# Fitting a helical minibinder to a DUF402 protein

The target was a DUF402 domain-containing protein from Clostridia incertae sedis, and the sequence used may represent only one domain. Its site combined an acidic patch with aromatic, aliphatic and basic side chains, spread over strands, loops and a helix.

Target sequence: MKQVYRKDIRRAHWRRVTRRAFACADFEAPGLSGEVALLRMDEVREPLLVQDGKAGTCIADTGFFWLQVAPRARHWWLTAAIKPDGGIVQYYFDITLENDIRSGGGSSFLDLFLDVVLIPGGGVYTLDQDELDGALRAGEITPQQHALAVREAAALCRALPAREGELAAFCREWFERLRERLAPDA

Starting 63-residue binder: SKEIEAKKQEYKDKGLKIARAYRKYGMLKKEAEKQLNKLKEEFKEKFGLTKEDDEFFNKLLIN

Modelled complex:
Amino acid sequence: MKQVYRKDIRRAHWRRVTRRAFACADFEAPGLSGEVALLRMDEVREPLLVQDGKAGTCIADTGFFWLQVAPRARHWWLTAAIKPDGGIVQYYFDITLENDIRSGGGSSFLDLFLDVVLIPGGGVYTLDQDELDGALRAGEITPQQHALAVREAAALCRALPAREGELAAFCREWFERLRERLAPDA
Amino acid sequence: SKEIEAKKQEYKDKGLKIARAYRKYGMLKKEAEKQLNKLKEEFKEKFGLTKEDDEFFNKLLIN
């Protein structure tokens, strides 16, 4: 699979954010370990809006945070978009072929095109099936990788509804801990 | 025909890649719109533009 689809935890390729603060830590929980990171968007060229029905939902703008959870030995990578007031807008799970977990903000993943979104107090749904199918048609992924993405997205969709409270508590704890480590906004 | 639909699909897949670059890889909205408008015009010139095809292209930056 092509390395152009690799994304790093620092989001270094993300030109939308022109000034930022970043903090990270290793985490361990029962059955899960990896890296967590918090990105504060101090200056943004334009907001990023995603469609969740009628009107676009803002997930990135000046003052927003992205909290990332990067687990070892899994095929998902979480980004929780957090408003300036601390409210979580959505939990966005990239489905991944590979998570490469490195301490000190060195983690990255290979994007497998399919995504699962959990809306706080709302539903869970899969996005971008057509992009995954297009990657297969272009020969950028194998049929086995396509099947992996579909299977892992379905598993997340089944698991997340009963675990929203647990997810929210985990994200809230790490948001508060990492927020204390961010450099002050000038 | 099957050949025409496959060629149409190649353009649609290029559109999906531009949309992903906007949402996931940091492409700015104005650049994505410029690239998609150019792609849609090429599609229309080569194949015409059915209502279904028009809706496909119009929705790419909504998701």

All structures and effects described here came from computational prediction, not measurement. Each variant was built from, and compared with, the best design up to that point, called the reference.

## The end of helix 1 and the adjoining loop

The first change was K24->R in the binder's helix 1. The lysine formed salt bridges with target D94, D115 and D128, lay against and hydrogen-bonded to Y92, and made a backbone hydrogen bond to K7. Predicted affinity increased, and this variant became the reference. Arginine kept the K7, Y92 and D128 contacts but gave up the other bridges, while binder Y25 settled against target D111 and binder L28 against target R16. The flat guanidinium group may have suited a site that was both aromatic and acidic.

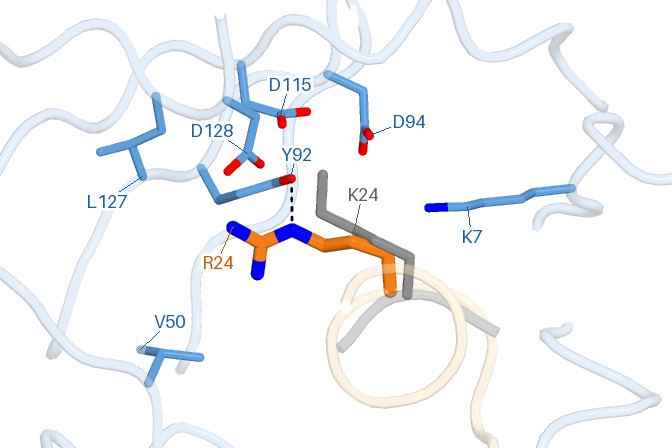
Binder K24->R near target Y92, D94, D115 and D128, with the old side chain gray, the new one orange and target residues blue. Dashes in these pictures mark polar contacts in a single prediction; only those that persist from model to model count as bonds in the text.

The change Y22->F removed the hydroxyl from a binder ring that rested on target L48. Predicted binding was greatly reduced. Phenylalanine only grazed target R16, E46 and L48, and binder L28 lost its contact with R16. The hydroxyl may have helped position the ring, although it had no identified hydrogen bond to the target.

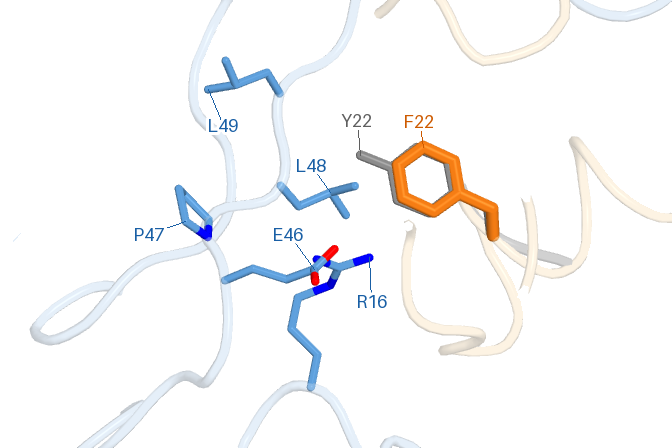
Binder Y22->F beside target R16, E46 and L48.

In the binder's loop, L28->Y replaced a leucine lying against target R16, R45 and E46. The variant was a much poorer predicted binder. Tyrosine still touched R45 and E46 and added a hydrogen bond to R45, but it lost R16, and binder Y25 no longer pressed against target D111. The new bond apparently could not compensate for a poorer fit of the loop.

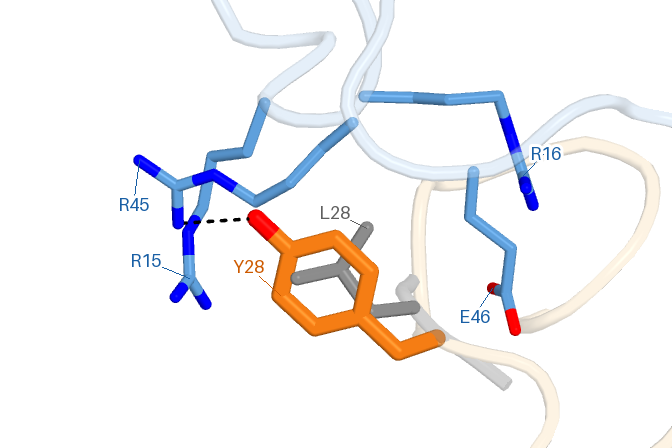
Binder L28->Y among target R15, R16, R45 and E46.

Back in helix 1, R23->L exchanged an arginine that formed salt bridges with target D128 and E131. Predicted binding improved, and the change was carried forward. Leucine made only glancing contact with target L48, L49 and V50, so the contacts alone did not explain the gain. Removing a positive charge from between binder R20 and R24 may have eased competition for the same acidic groups.

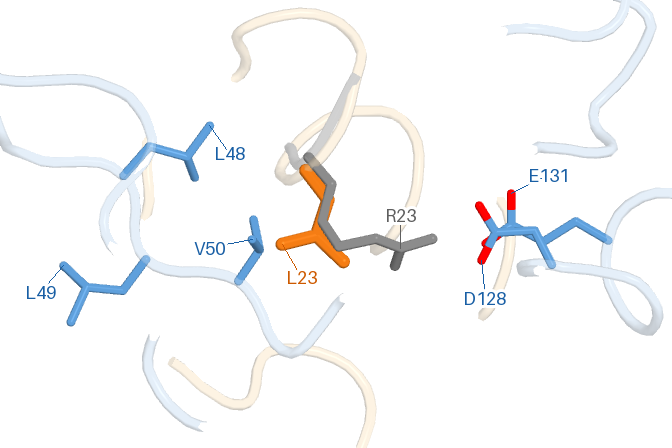
Binder R23->L with target L48, L49, V50, D128 and E131.

## Helix 2 and the binder's C terminus

The change E45->K reversed the charge of a helix 2 residue that had no persistent contact with the target. Predicted binding was essentially unchanged, and glutamate was retained. Lysine found no steady partner either, as expected for a position away from the interface.

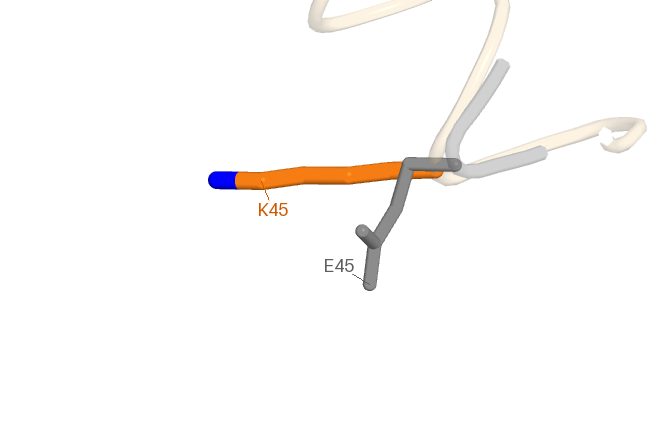
Binder E45->K, with no target residue near enough to be drawn.

The next variant combined K29->R, K30->E and N63->S. In helix 2, K29 made a backbone hydrogen bond to target E46 and K30 had no lasting target contact, while the terminal N63 brushed target Q51. This was a better predicted binder and became the reference. R29 preserved the backbone bond, E30 stayed clear of the target, and S63 lightly touched target V50 and Q51. In the binder's loop, M27 gained a backbone hydrogen bond to target R16, and L28 reached target R15. A better-seated loop may explain the gain, but no single change could be credited.

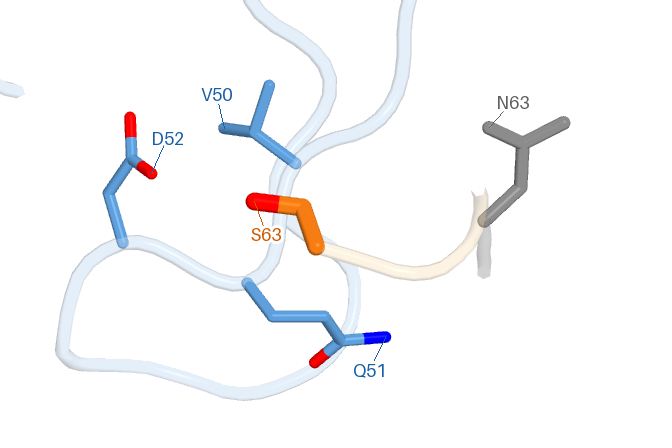
Binder N63->S near target V50, Q51 and D52, with the old binder laid onto the new pose.

E45->K was then tested in this background, where the binder's glutamate still lacked a steady target contact. It made no appreciable difference to predicted affinity and was not kept. The lysine again remained outside the interface.

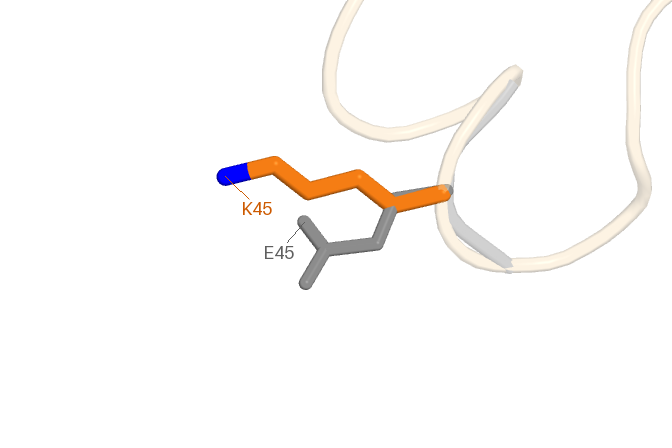
Binder E45->K, with no target residue within drawing range.

The neighboring change, K44->E, reversed the charge of another helix 2 residue with no stable target partner. Predicted binding stayed about level, so the reference stood. Glutamate made no lasting contact either, suggesting that charge on this stretch mattered little to the target.

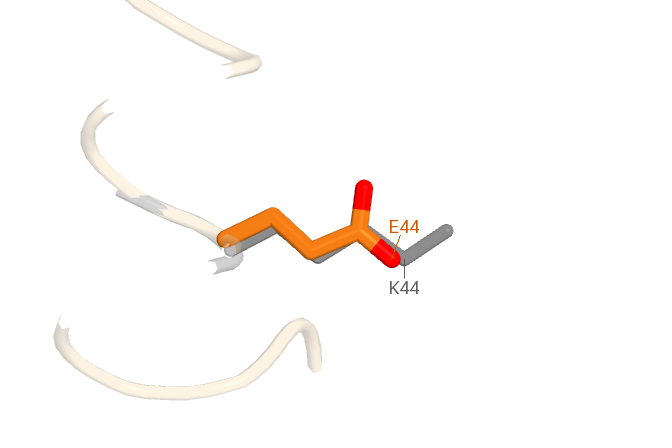
Binder K44->E, with no target residue close enough to show.

## The charged face of helix 1 and its neighbors

K17->P replaced a mid-helix binder lysine that formed a salt bridge with target E140. Predicted affinity decreased sharply. The variant could not be placed reliably on the target, so no new contacts could be assigned. Proline lacks both the charge and the backbone NH needed for helical hydrogen bonding, and it probably distorted helix 1 as well as removing the bridge.

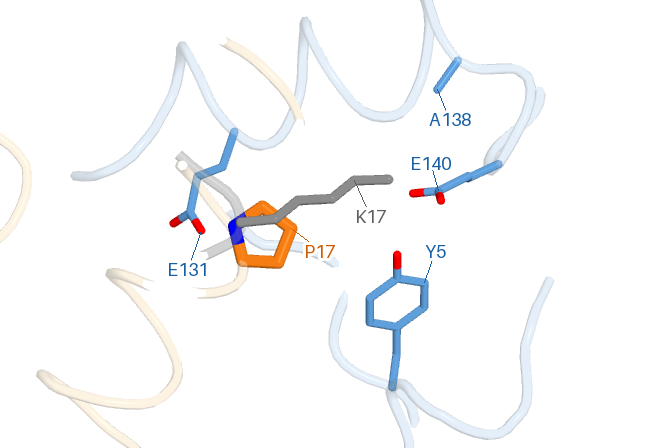
Binder K17->P near target E131, A138 and E140.

Another variant brought together L16->E, L23->F and Y25->E. Binder L16 lay against target D130 and E131, and L23 skimmed target W14, L48, L49 and V50. Binder Y25 rested on target Y5, K7 and D111 and hydrogen-bonded to D111. Predicted binding was greatly reduced, with no dependable model of the complex. Both glutamates would have faced acidic residues, making repulsion plausible, although the three effects were not separated.

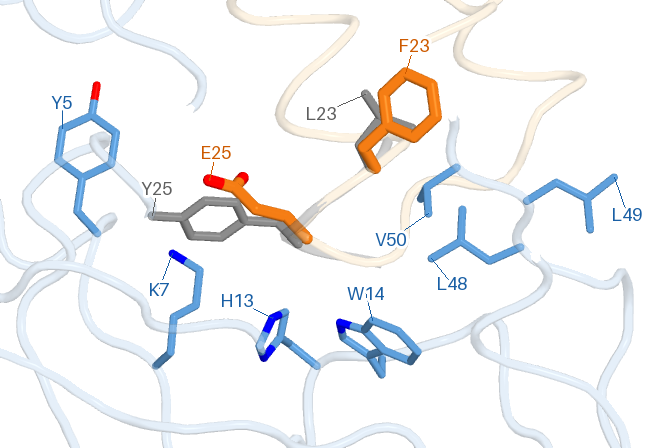
Binder Y25->E and L23->F with target Y5, K7, W14, L48 and V50.

R24->V changed the binder arginine that now bridged to target D52 and D128, alongside its contacts with Y92 and K7. The result was a far poorer predicted binder whose placement was uncertain. Valine is short, uncharged and unfavorable in helices, and it presumably could not replace the arginine's reach into this polar site.

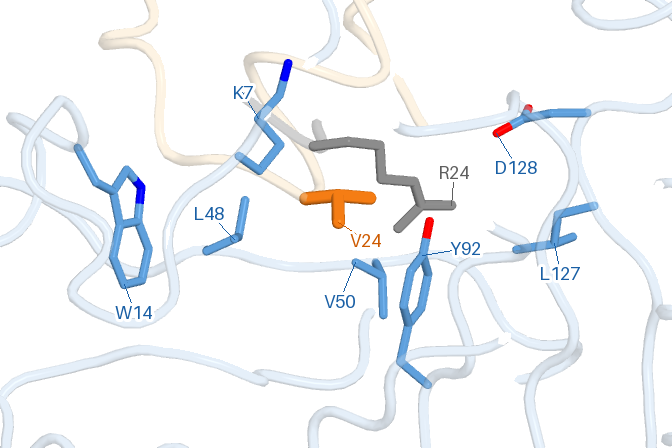
Binder R24->V near target K7, Y92 and D128.

R24->K, L28->Y and R29->L were tested together. Binder R24 engaged target K7, D52, Y92 and D128, L28 lay against target R15, R16, R45 and E46, and R29 made its backbone bond to E46. Predicted affinity decreased steeply, and no trustworthy binding arrangement emerged. Lysine at 24 and tyrosine at 28 had each been less favorable in earlier comparisons and probably contributed. The effect of R29->L remained unknown.

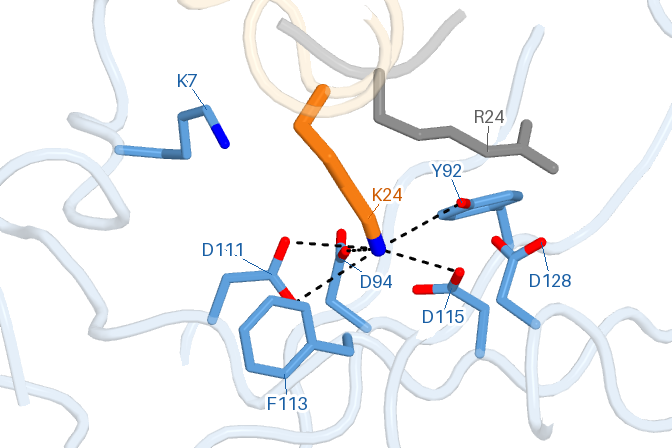
Binder R24->K among target Y92, D94, D111, D115 and D128.

The combination L16->S, Y25->F and L28->E altered three binder residues in close contact with the target. L16 met target D130 and E131, Y25 met Y5, K7 and D111, and L28 met R15, R16, R45 and E46. Predicted binding was much reduced, and the binder's position was unresolved. Phenylalanine could not hydrogen-bond to D111, and replacing the leucines removed nonpolar surface. Any of these losses could have been responsible.

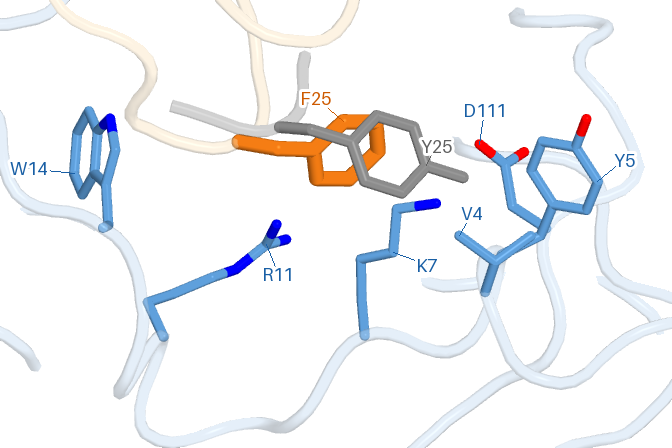
Binder Y25->F beside target Y5, K7 and D111.

D13->E, K17->Q and R20->L all fell along helix 1. Binder D13 paired with target R137, and binder K17 with target E140. Binder R20, although close to the like charge of target K7, formed salt bridges with D94, D111, D115, D128 and E131. It also lay against F113 and hydrogen-bonded to its backbone. The variant was a much poorer predicted binder and could not be docked with confidence. Losing R20's network was a likely cause, though that change was never tested alone.

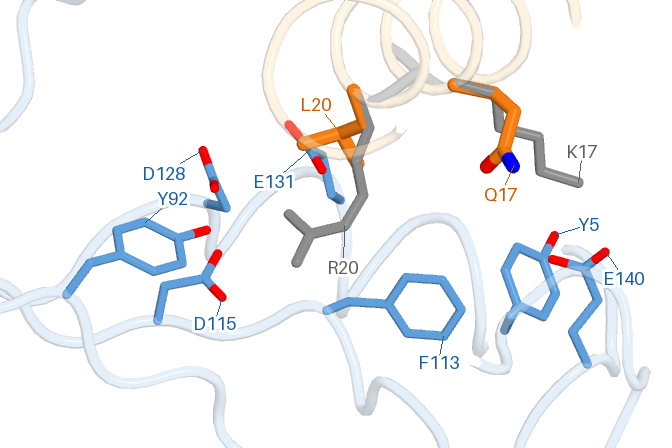
Binder R20->L and K17->Q near target F113, D115, D128, E131 and E140, with the variant laid onto the earlier design's pose.

## Contacts from the binder's loop and tail

Y25->W enlarged the binder's loop residue that lay against target Y5, K7 and D111 and hydrogen-bonded to D111. Predicted affinity decreased greatly. Tryptophan touched the same residues and also target R6, but the hydrogen bond was gone. Binder M27 lost its backbone bond to target R16, and binder L28 lost target R15. The larger ring probably displaced the loop, which outweighed even the relief of binder R20 no longer sitting close to target K7.

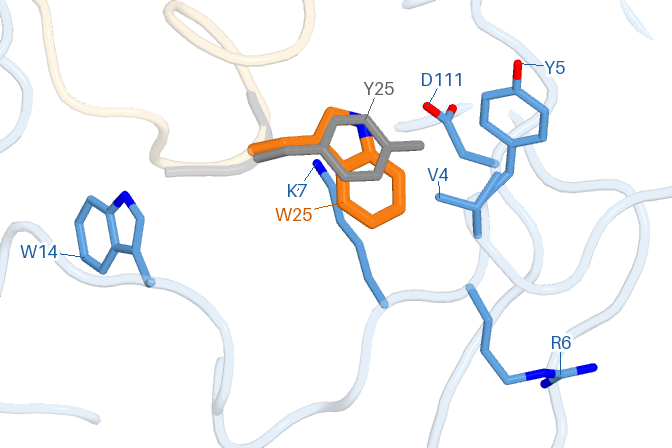
Binder Y25->W with target Y5, R6, K7 and D111.

At the binder's C terminus, S63->A removed the hydroxyl from a residue in slight contact with target V50 and Q51. Predicted binding was about the same, and serine was kept. Alanine only brushed target Q51 and D52, consistent with a peripheral position that contributed little.

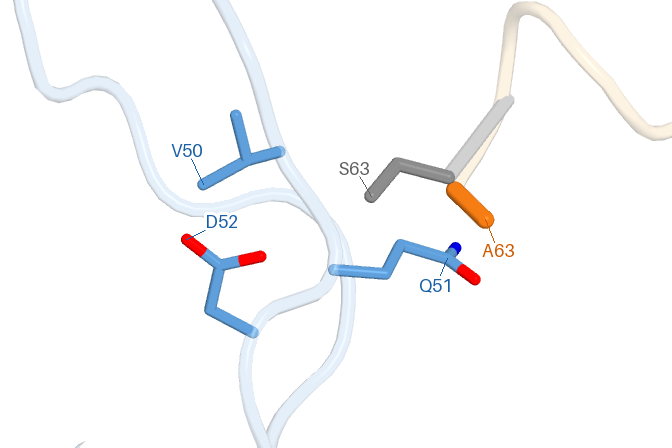
Binder S63->A near target V50, Q51 and D52.

Y25->S put a small side chain in place of the binder tyrosine spanning target Y5, K7 and D111. Predicted binding was severely reduced. Serine hydrogen-bonded to K7 but lost the ring's packing and the bond to D111, and binder L28 again lost target R15. Taken with the tryptophan result, this suggested that the site needed both a ring of suitable size and a hydroxyl able to reach D111.

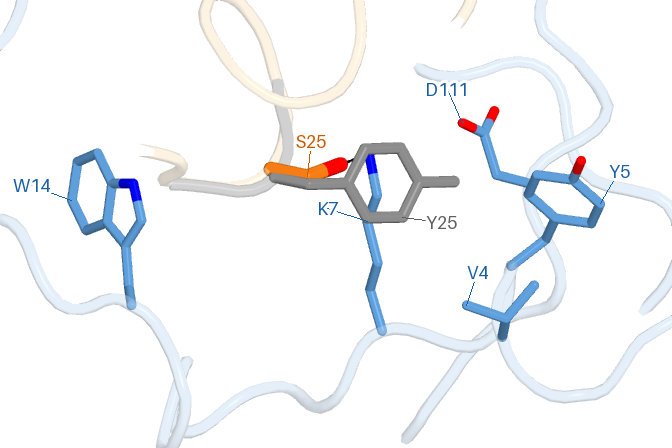
Binder Y25->S beside target Y5, K7 and D111.

## What the predictions favor

The best design carried R23->L, K24->R, K29->R, K30->E and N63->S. It was a far better predicted binder than the starting design, and its interface was modelled with confidence.

Final sequence: SKEIEAKKQEYKDKGLKIARAYLRYGMLREEAEKQLNKLKEEFKEKFGLTKEDDEFFNKLLIS

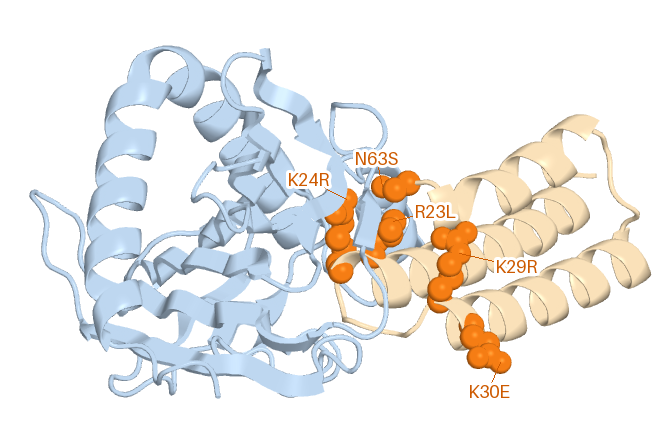
The final complex, with the target pale blue, the binder pale orange and side chains that differ from the start as orange spheres.

The predictions favored an interface centered on the end of binder helix 1 and the following loop. Arginines at 20 and 24 met the target's acidic patch and its aromatic F113 and Y92, while position 23 did better with leucine than with a further arginine. Tyrosine was preferred at 22, against target L48, and at 25, where it joined ring packing to a hydrogen bond with target D111. Leucine suited position 28, against target R15, R16, R45 and E46, flanked by backbone hydrogen bonds from binder positions 27 and 29.

Earlier in helix 1, binder D13, L16 and K17 complemented target R137, D130/E131 and E140, respectively, although their individual contributions were less firmly established. Binder positions 44, 45 and 63 tolerated the changes tried. The predictions argued against proline within helix 1, a short nonpolar residue at 24, phenylalanine at 22, a much larger or smaller residue at 25, and tyrosine at 28. With less certainty, they also discouraged removing the charge at 20 or facing the target's carboxylates with acidic side chains.